The target offers a mixed surface. Its strands present backbone groups that can hydrogen-bond, alongside V40, V66 and the ring of Y42. Next to them lies a loop where F64 sits close to the acid D63 and the polar Q65, and the acid D69 is also near. A binder has to satisfy the polar groups while covering the greasy ones, and it must avoid placing negative charge against negative charge. The target is the DUF7574 domain-containing protein from an unclassified Akonivirus, and the binder is a nanobody.

Target sequence: MDIKELLSEDLDWVEVIDVDLGGGYDWDEFHAWYSPSQRVFYYASDSGCSCNSFGMFFNTVSDFQVTTDRPTLMKAITEWFDQTYNKRPSELVEALHKINAFDVRKASETPDPRRYKNIVLYENE

Starting binder sequence: QVQLQESGGGLVQAGGSLRLSCAASGRTDSDGAMGWFRQAPGKEREFVATILWINGVTYYTDSVKGRFTISRDNAKNTVYLQMNSLKPDDTAVYYCAATNDLGGRQSSESSYDYWGQGTQVTVSS

Structure prediction before any mutation:
Amino acid sequence: MDIKELLSEDLDWVEVIDVDLGGGYDWDEFHAWYSPSQRVFYYASDSGCSCNSFGMFFNTVSDFQVTTDRPTLMKAITEWFDQTYNKRPSELVEALHKINAFDVRKASETPDPRRYKNIVLYENE
Amino acid sequence: QVQLQESGGGLVQAGGSLRLSCAASGRTDSDGAMGWFRQAPGKEREFVATILWINGVTYYTDSVKGRFTISRDNAKNTVYLQMNSLKPDDTAVYYCAATNDLGGRQSSESSYDYWGQGTQVTVSS
Repeated sequence: MDIKELLSEDLDWVEVIDVDLGGGYDWDEFHAWYSPSQRVFYYASDSGCSCNSFGMFFNTVSDFQVTTDRPTLMKAITEWFDQTYNKRPSELVEALHKINAFDVRKASETPDPRRYKNIVLYENE
Repeated sequence: QVQLQESGGGLVQAGGSLRLSCAASGRTDSDGAMGWFRQAPGKEREFVATILWINGVTYYTDSVKGRFTISRDNAKNTVYLQMNSLKPDDTAVYYCAATNDLGGRQSSESSYDYWGQGTQVTVSS
């Protein structure tokens, strides 16, 4: 999901994770971003069917969940996962790894992080 | 136990300004947020503005953007709401709200654990 299109704003949010556990004609999504200028993570989860899409109830930045640290974000996606119908544990493990490895310093150094769709900035170890 | 005390409310002419203050006492977490909600007679309480305590990021409801400014004084554990260009529609009881735990939607009452008693703002035409 391109957050700029969803909010119709030129945001500096860098994608951290994008997980969809829906099946067939259903969707159940968890999304998280990082704003380098604000130094916060934004996240949201929602579910629906093929008749609608993620973001129907997210009209402004204030409608999103926010945290300054990774443990809160990891707890949030874990709680969302525990309540999903289509549990695929490997997707949770991958998402937790991406959150833990996300390199906020590299996100801040990217010349225009808002231009990097599907780029996950991980710690190089 | 966090206690919140609002001050600065009153009667003002349309086009005028007021500055509300909210002093917090008791336990305060640097990872939290403080903000303002308002409730006009016969209406539901609505989000006005919030500020993240640690990094000062602010959020506003659309109807007050450009007219209201939320700010903080970390040394005094106090937040302020500067209200300019006031309109009769801004008439309400203004409540200070706080949370020690980020992770909720900034616009949602359920994200805030502590509430003040409210201060009346009346804008005369």

Residues are numbered sequentially along each chain, not by an antibody scheme. Every verdict on binding below comes from a computed prediction of the interface, and the structures are modelled too; nothing here is measured, so whether any design truly binds is unknown. The parent sequence is the best design so far, at first the starting binder, and each step is judged against it.

The first step makes the swap R105Y in the binder's CDR3, trading a long, positively charged side chain for an aromatic one. What should happen to affinity?

Result: The swap is predicted to be neutral, so the parent sequence stays as it is. R105 hydrogen-bonds to the backbone of target D63 and rests against that residue. Y105 gives up the hydrogen bond but spreads over D63, F64 and Q65. A plausible reading is that wider contact offsets the lost polar one.

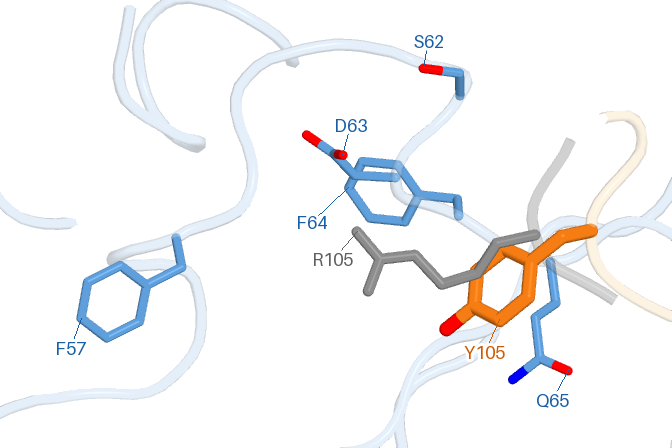
Close-up of R105Y, with the old side chain in gray, the new one in orange, and target residues including D63, F64 and Q65 in blue. Only one of the repeated predictions is pictured each time, with dashes for its possible hydrogen bonds; a bond that most other predictions lack is treated as absent in the text.

The neighbouring CDR3 position is next, with the swap Q106G on the unchanged parent sequence. What does removing the whole side chain do?

Result: A large predicted loss follows, and the swap is dropped. Q106 pairs backbone to backbone with target S62, and its side chain lies against S62 and V66. The model places G106 too uncertainly for its contacts to be read. Glycine has no side chain to cover S62 and V66, which probably contributes.

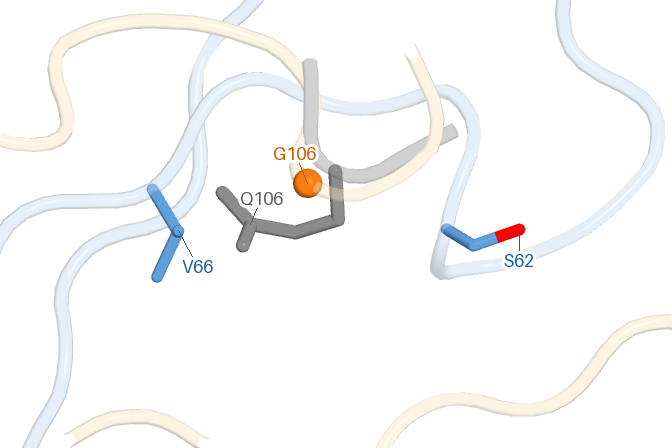
Close-up of Q106G, the variant laid onto the earlier design's pose, with target residues S62 and V66.

In CDR2, the swap N55Q keeps the same amide group but adds one carbon to the side chain. Does the extra length matter?

Result: The swap is expected to enhance affinity, a plain gain, and it is carried forward. N55 hydrogen-bonds to the backbone of target Q38. Q55 instead hydrogen-bonds to R39 and lies against V40 and T68. The longer side chain likely reaches more of the strand while keeping its polar end.

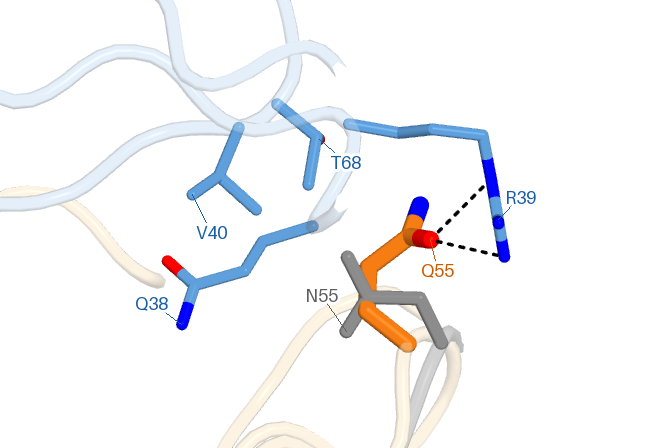
Close-up of N55Q, with target residues Q38, R39, V40 and T68.

With Q55 now in the parent sequence, the next step turns to CDR3 and the swap G103Q. Can this glycine take a long polar side chain?

Result: It is predicted to be deleterious, by a wide margin, and the parent sequence keeps G103. The backbone of residue 103 still hydrogen-bonds to target Y43 and Q65, but its backbone pairing with V66 is gone. D31 of the binder gains a hydrogen bond to the backbone of T68, yet sits near the like-charged D69. Losing the V66 pairing may explain the result.

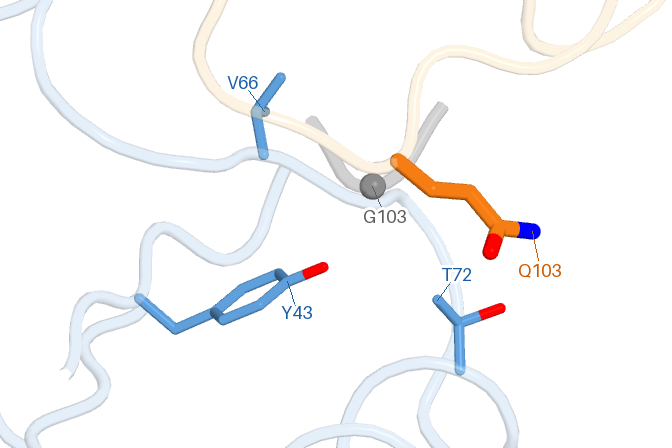
Close-up of G103Q, with target residues Y43, V66 and T72.

One residue along, the swap G104A adds only a methyl group. Is so small a change tolerated?

Result: This is a predicted loss, plain rather than large, and G104 stays. Both residues make only light contact with target F64, Q65 and V66, and A104 also grazes Y43. Elsewhere, R105 no longer touches F64. The contacts hardly account for the drop, though even a methyl group may be crowded here.

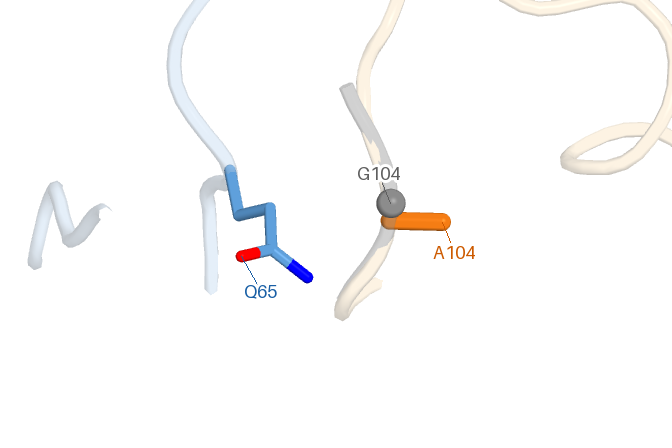
Close-up of G104A, with target residue Q65.

Two CDR2 swaps now arrive together, L52Q and Y59D, replacing a greasy side chain with a polar one and an aromatic one with an acid. What is the combined effect?

Result: Together they are expected to reduce affinity greatly, and both are dropped. In the parent sequence, L52 rests against target V66, while Y59 hydrogen-bonds to Y42 and covers Y42, V61 and S62. Neither new residue is placed reliably. Both swaps put polar groups where nonpolar contact existed, a likely problem, but the pair cannot be separated.

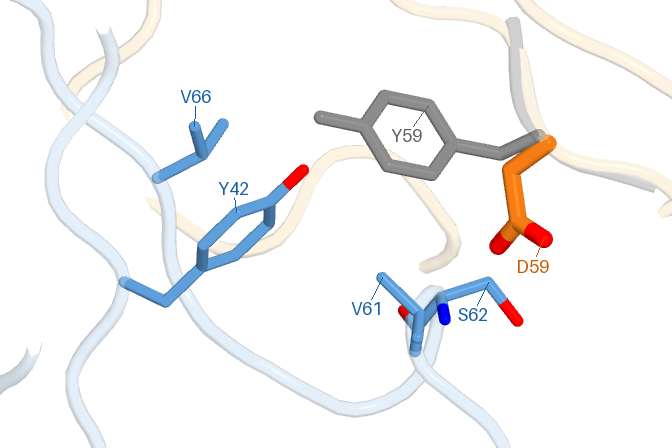
Close-up of Y59D, the variant laid onto the earlier design's pose, with target residues Y42, V61, S62 and V66.

The swap R105Y returns, this time on a parent sequence that carries Q55. Is the outcome the same as before?

Result: No; it now brings a plain predicted gain, and Y105 joins the parent sequence. R105 hydrogen-bonds to the backbone of target D63 and touches D63 and F64, whereas Y105 covers D63, F64 and Q65. Q55 also comes to rest against R39, although F47, L52 and Y59 each lose a contact. An aromatic ring suits F64, but the earlier neutral result suggests that its value depends on the surrounding sequence.

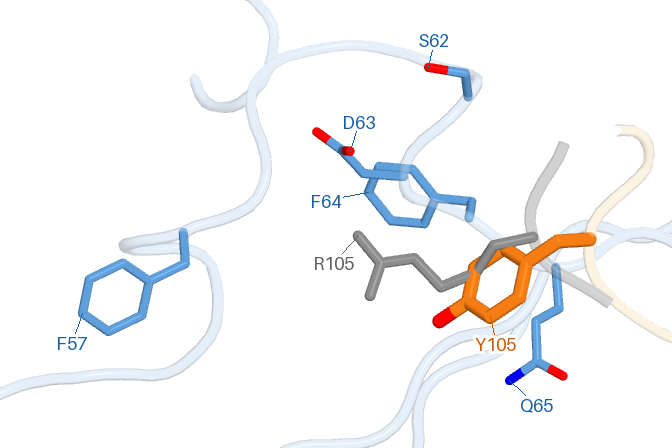
Close-up of R105Y, with target residues including S62, D63, F64 and Q65.

The next step combines Y59W in CDR2 with G103L in CDR3, so both positions receive larger nonpolar side chains. Does more bulk help?

Result: The pair is predicted to be strongly deleterious, and neither swap is kept. Y59 hydrogen-bonds to target Y42 and lies against it, while G103 lightly touches Y43, V66, T67 and T72. The new residues have no dependable placement. Added bulk may fit poorly, but which swap does the damage is unresolved.

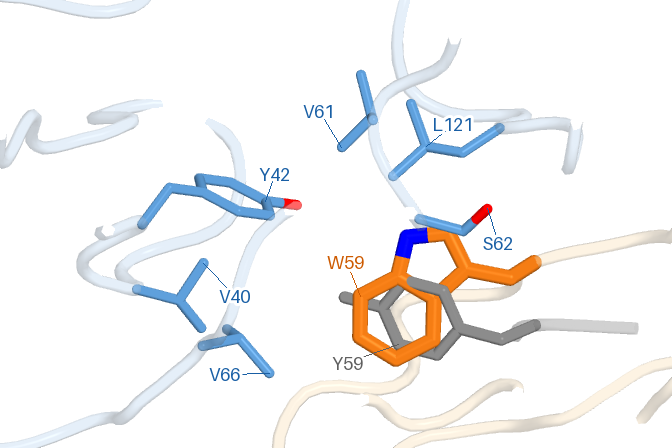
Close-up of Y59W, with target residues including Y42, V61, S62 and V66.

Now D31Y in CDR1 is paired with G104Q in CDR3. One swap removes a negative charge; the other gives a glycine a long side chain. Where does the balance fall?

Result: It falls to a large predicted loss, and the parent sequence is unchanged. There, D31 hydrogen-bonds to target T68, and the backbone of G104 bonds to Y43 and pairs with V66. Neither replacement is confidently positioned. The loss could come from the missing D31 bond, from crowding at 104, or from both.

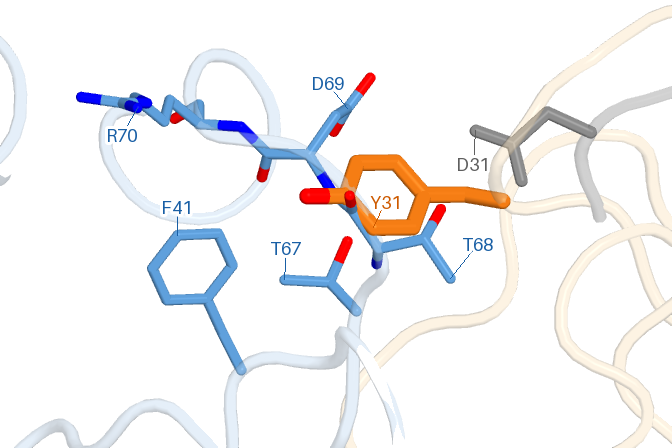
Close-up of D31Y, the variant laid onto the earlier design's pose, with target residues including T67, T68 and D69.

The following step joins Y59F and Y105L. The first removes only a hydroxyl group; the second replaces an aromatic side chain with a smaller, greasy one. Can the binder spare both?

Result: A plain loss is predicted, so both tyrosines remain. F59 still lies against target Y42 and adds V61, but the hydrogen bond to Y42 disappears. L105 keeps F64 and Q65 and loses D63, while Q106 gains a hydrogen bond to S62. The missing Y42 bond is a reasonable suspect, though the two swaps are not separated here.

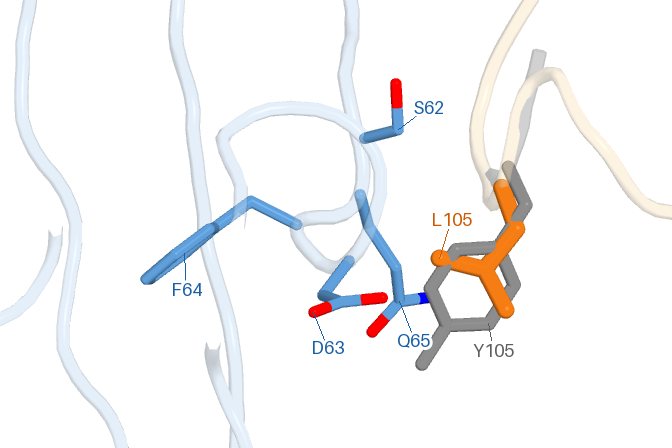
Close-up of Y105L, with target residues S62, D63, F64 and Q65.

Two more CDR3 swaps come as a pair: L102I, which only changes where the side chain branches, and Q106M, which replaces an amide with a flexible nonpolar chain. What do they do together?

Result: Together they are expected to enhance affinity, a plain gain, and both enter the parent sequence. I102 keeps the backbone hydrogen bond to target T67 and the contact with V66, and adds side-chain contact with T67. M106 settles against V66, which Q106 only grazed. Y59 also reaches V66, and D101 no longer sits near the like-charged D69. More nonpolar cover over V66 may help, but neither swap can claim the gain alone.

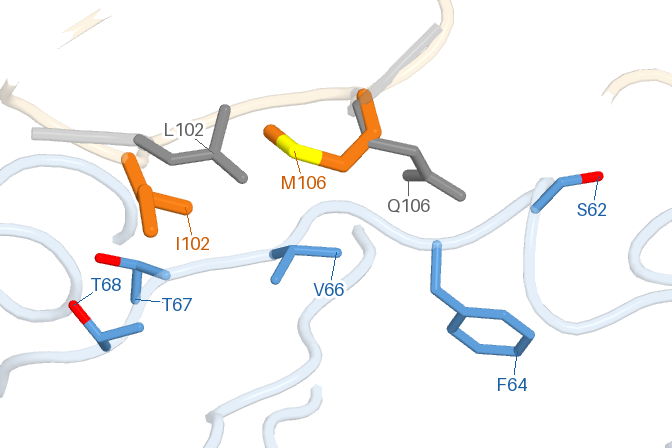
Close-up of L102I and Q106M, with target residues including F64, V66, T67 and T68.

Back in CDR2, L52F and Y59L are made together, so the aromatic ring moves from one position to the other. Is the exchange even?

Result: Far from it: a large loss is predicted, and both swaps are dropped. F52 gains firmer contact with target V40 and V66, and K65 of the binder forms a salt bridge with E9. But L59 loses the hydrogen bond to Y42 and touches only V61, while I102 gives up V66 and its backbone bond to T67. Leucine cannot replace tyrosine's hydrogen bond, a likely part of the cost, though the effects remain combined.

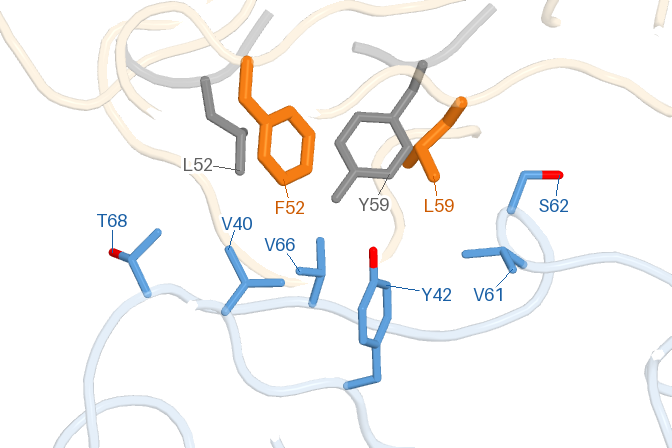
Close-up of L52F and Y59L, with target residues including V40, Y42, V61 and V66.

Y105L now appears alone. Does this position need its aromatic ring?

Result: Apparently not, since the swap is predicted to be neutral; the parent sequence keeps Y105. Y105 and L105 both lie against target D63, F64 and Q65. Nonpolar cover may be enough here. The result also makes Y59F the likelier source of the earlier paired loss, with the caution that the parent sequence has changed since then.

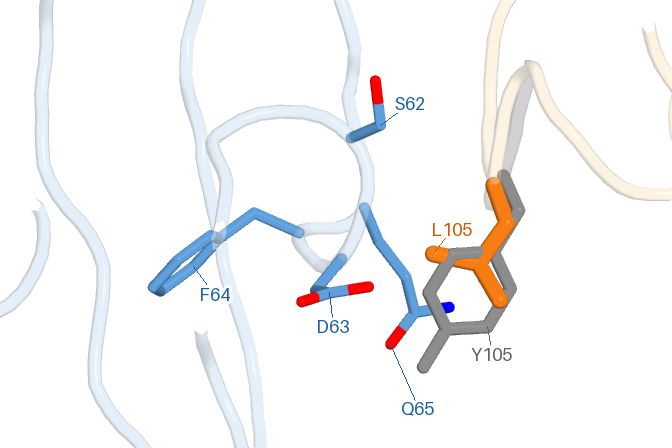
Close-up of Y105L, with target residues S62, D63, F64 and Q65.

The next step combines L52Q with Y105R, which restores the starting residue at 105. What does the pair do?

Result: It carries a large predicted loss and is not kept. L52 makes only light contact with target V40, V66 and T68, while Y105 covers D63, F64 and Q65; neither new side chain is placed with confidence. A polar Q52 beside V40 and V66 is a plausible weakness, but the contribution of R105 is not isolated.

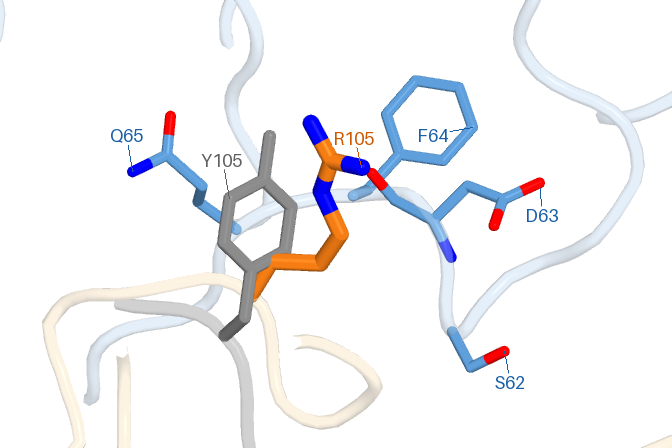
Close-up of Y105R, with target residues S62, D63, F64 and Q65.

G103Q is tried again, now on a parent sequence with Y105, I102 and M106. Does the glycine still matter as much?

Result: This time the swap is predicted to be neutral, and G103 stays. The backbone pairing with target V66 is present before and after, unlike in the earlier attempt. I102 gains contact with T68, while Y59 loses V66. Keeping the V66 pairing may be why Q103 is tolerated here.

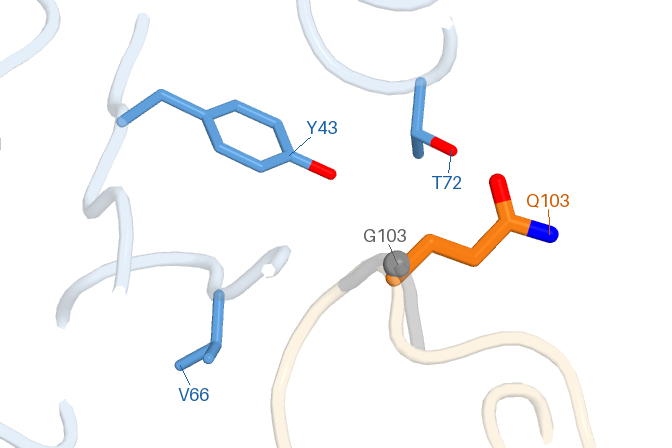
Close-up of G103Q, the old binder laid onto the new pose, with target residues Y43, V66 and T72.

Next door, G104Y puts a large aromatic side chain on the other glycine. Is it as forgiving?

Result: No; a severe loss is predicted, and G104 remains. Its backbone hydrogen-bonds to target Y43 and pairs with V66, whereas Y104 has no trustworthy position in the model. Bulk at 104 probably does not fit against the strand, in keeping with the smaller loss seen for alanine.

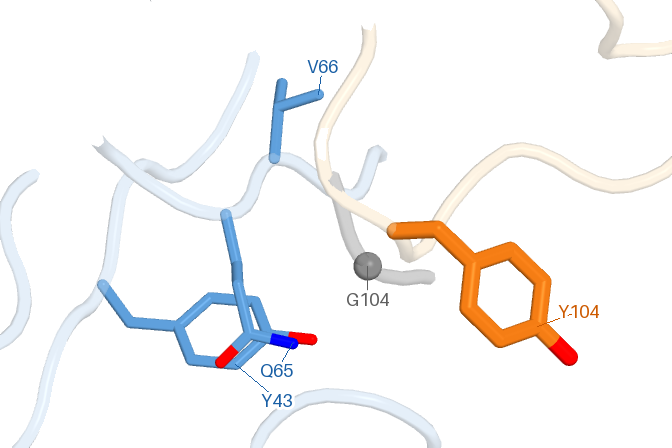
Close-up of G104Y, with target residues Y43, Q65 and V66.

The swap Y59V now tests CDR2 alone, exchanging an aromatic side chain with a hydroxyl for a small greasy one. Is nonpolar character enough?

Result: It is expected to reduce affinity, a plain loss, and Y59 stays. Y59 hydrogen-bonds to target Y42 and covers Y42 and V66; V59 touches only L121. I102 also loses its side-chain contacts with V66 and T67. Valine is too small, and lacks the polar group, to do what tyrosine does here.

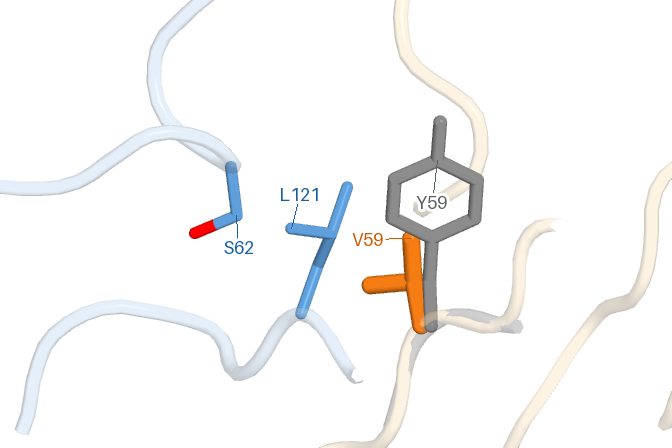
Close-up of Y59V, the old binder laid onto the new pose, with target residues S62 and L121.

The best design overall therefore carries N55Q, R105Y, L102I and Q106M. It is predicted to be far better than the starting binder, though its modelled interface is only moderately confident.

Final binder sequence: QVQLQESGGGLVQAGGSLRLSCAASGRTDSDGAMGWFRQAPGKEREFVATILWIQGVTYYTDSVKGRFTISRDNAKNTVYLQMNSLKPDDTAVYYCAATNDIGGYMSSESSYDYWGQGTQVTVSS

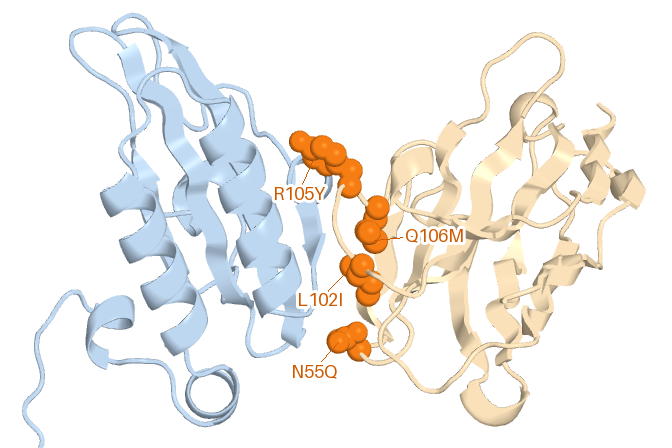
The whole final complex, with the target in pale blue, the binder in pale orange, and the side chains that differ from the start as orange spheres.

What does this target want from a binder? In CDR2, the predictions favor tyrosine at 59, which can both cover Y42 and hydrogen-bond to it; every replacement tried there loses, although only valine is tested alone. Glutamine at 55 is favored over asparagine, with its longer reach along R39 and V40. L52 is best left greasy: every step that changes it loses heavily, but always alongside another swap.

In CDR3, the backbone carries much of the interface. G104 should stay glycine, since alanine costs some predicted affinity and tyrosine costs far more. G103 is more conditional: glutamine is harmful in one parent sequence and neutral in another, so what seems to matter is keeping the backbone pairing with V66. At 105, tyrosine or leucine can cover D63, F64 and Q65, and tyrosine's advantage over arginine depends on context. Isoleucine at 102 and methionine at 106 are favored as a pair around V66 and T67, while glycine at 106 is to be avoided. D31 hydrogen-bonds to T68 in the final model, but its own importance is not isolated.

Overall, the predictions favor nonpolar cover over V66 and F64, a polar aromatic partner for Y42, and a slim CDR3 backbone against the strand. They disfavor bulk at 104 and the loss of tyrosine at 59.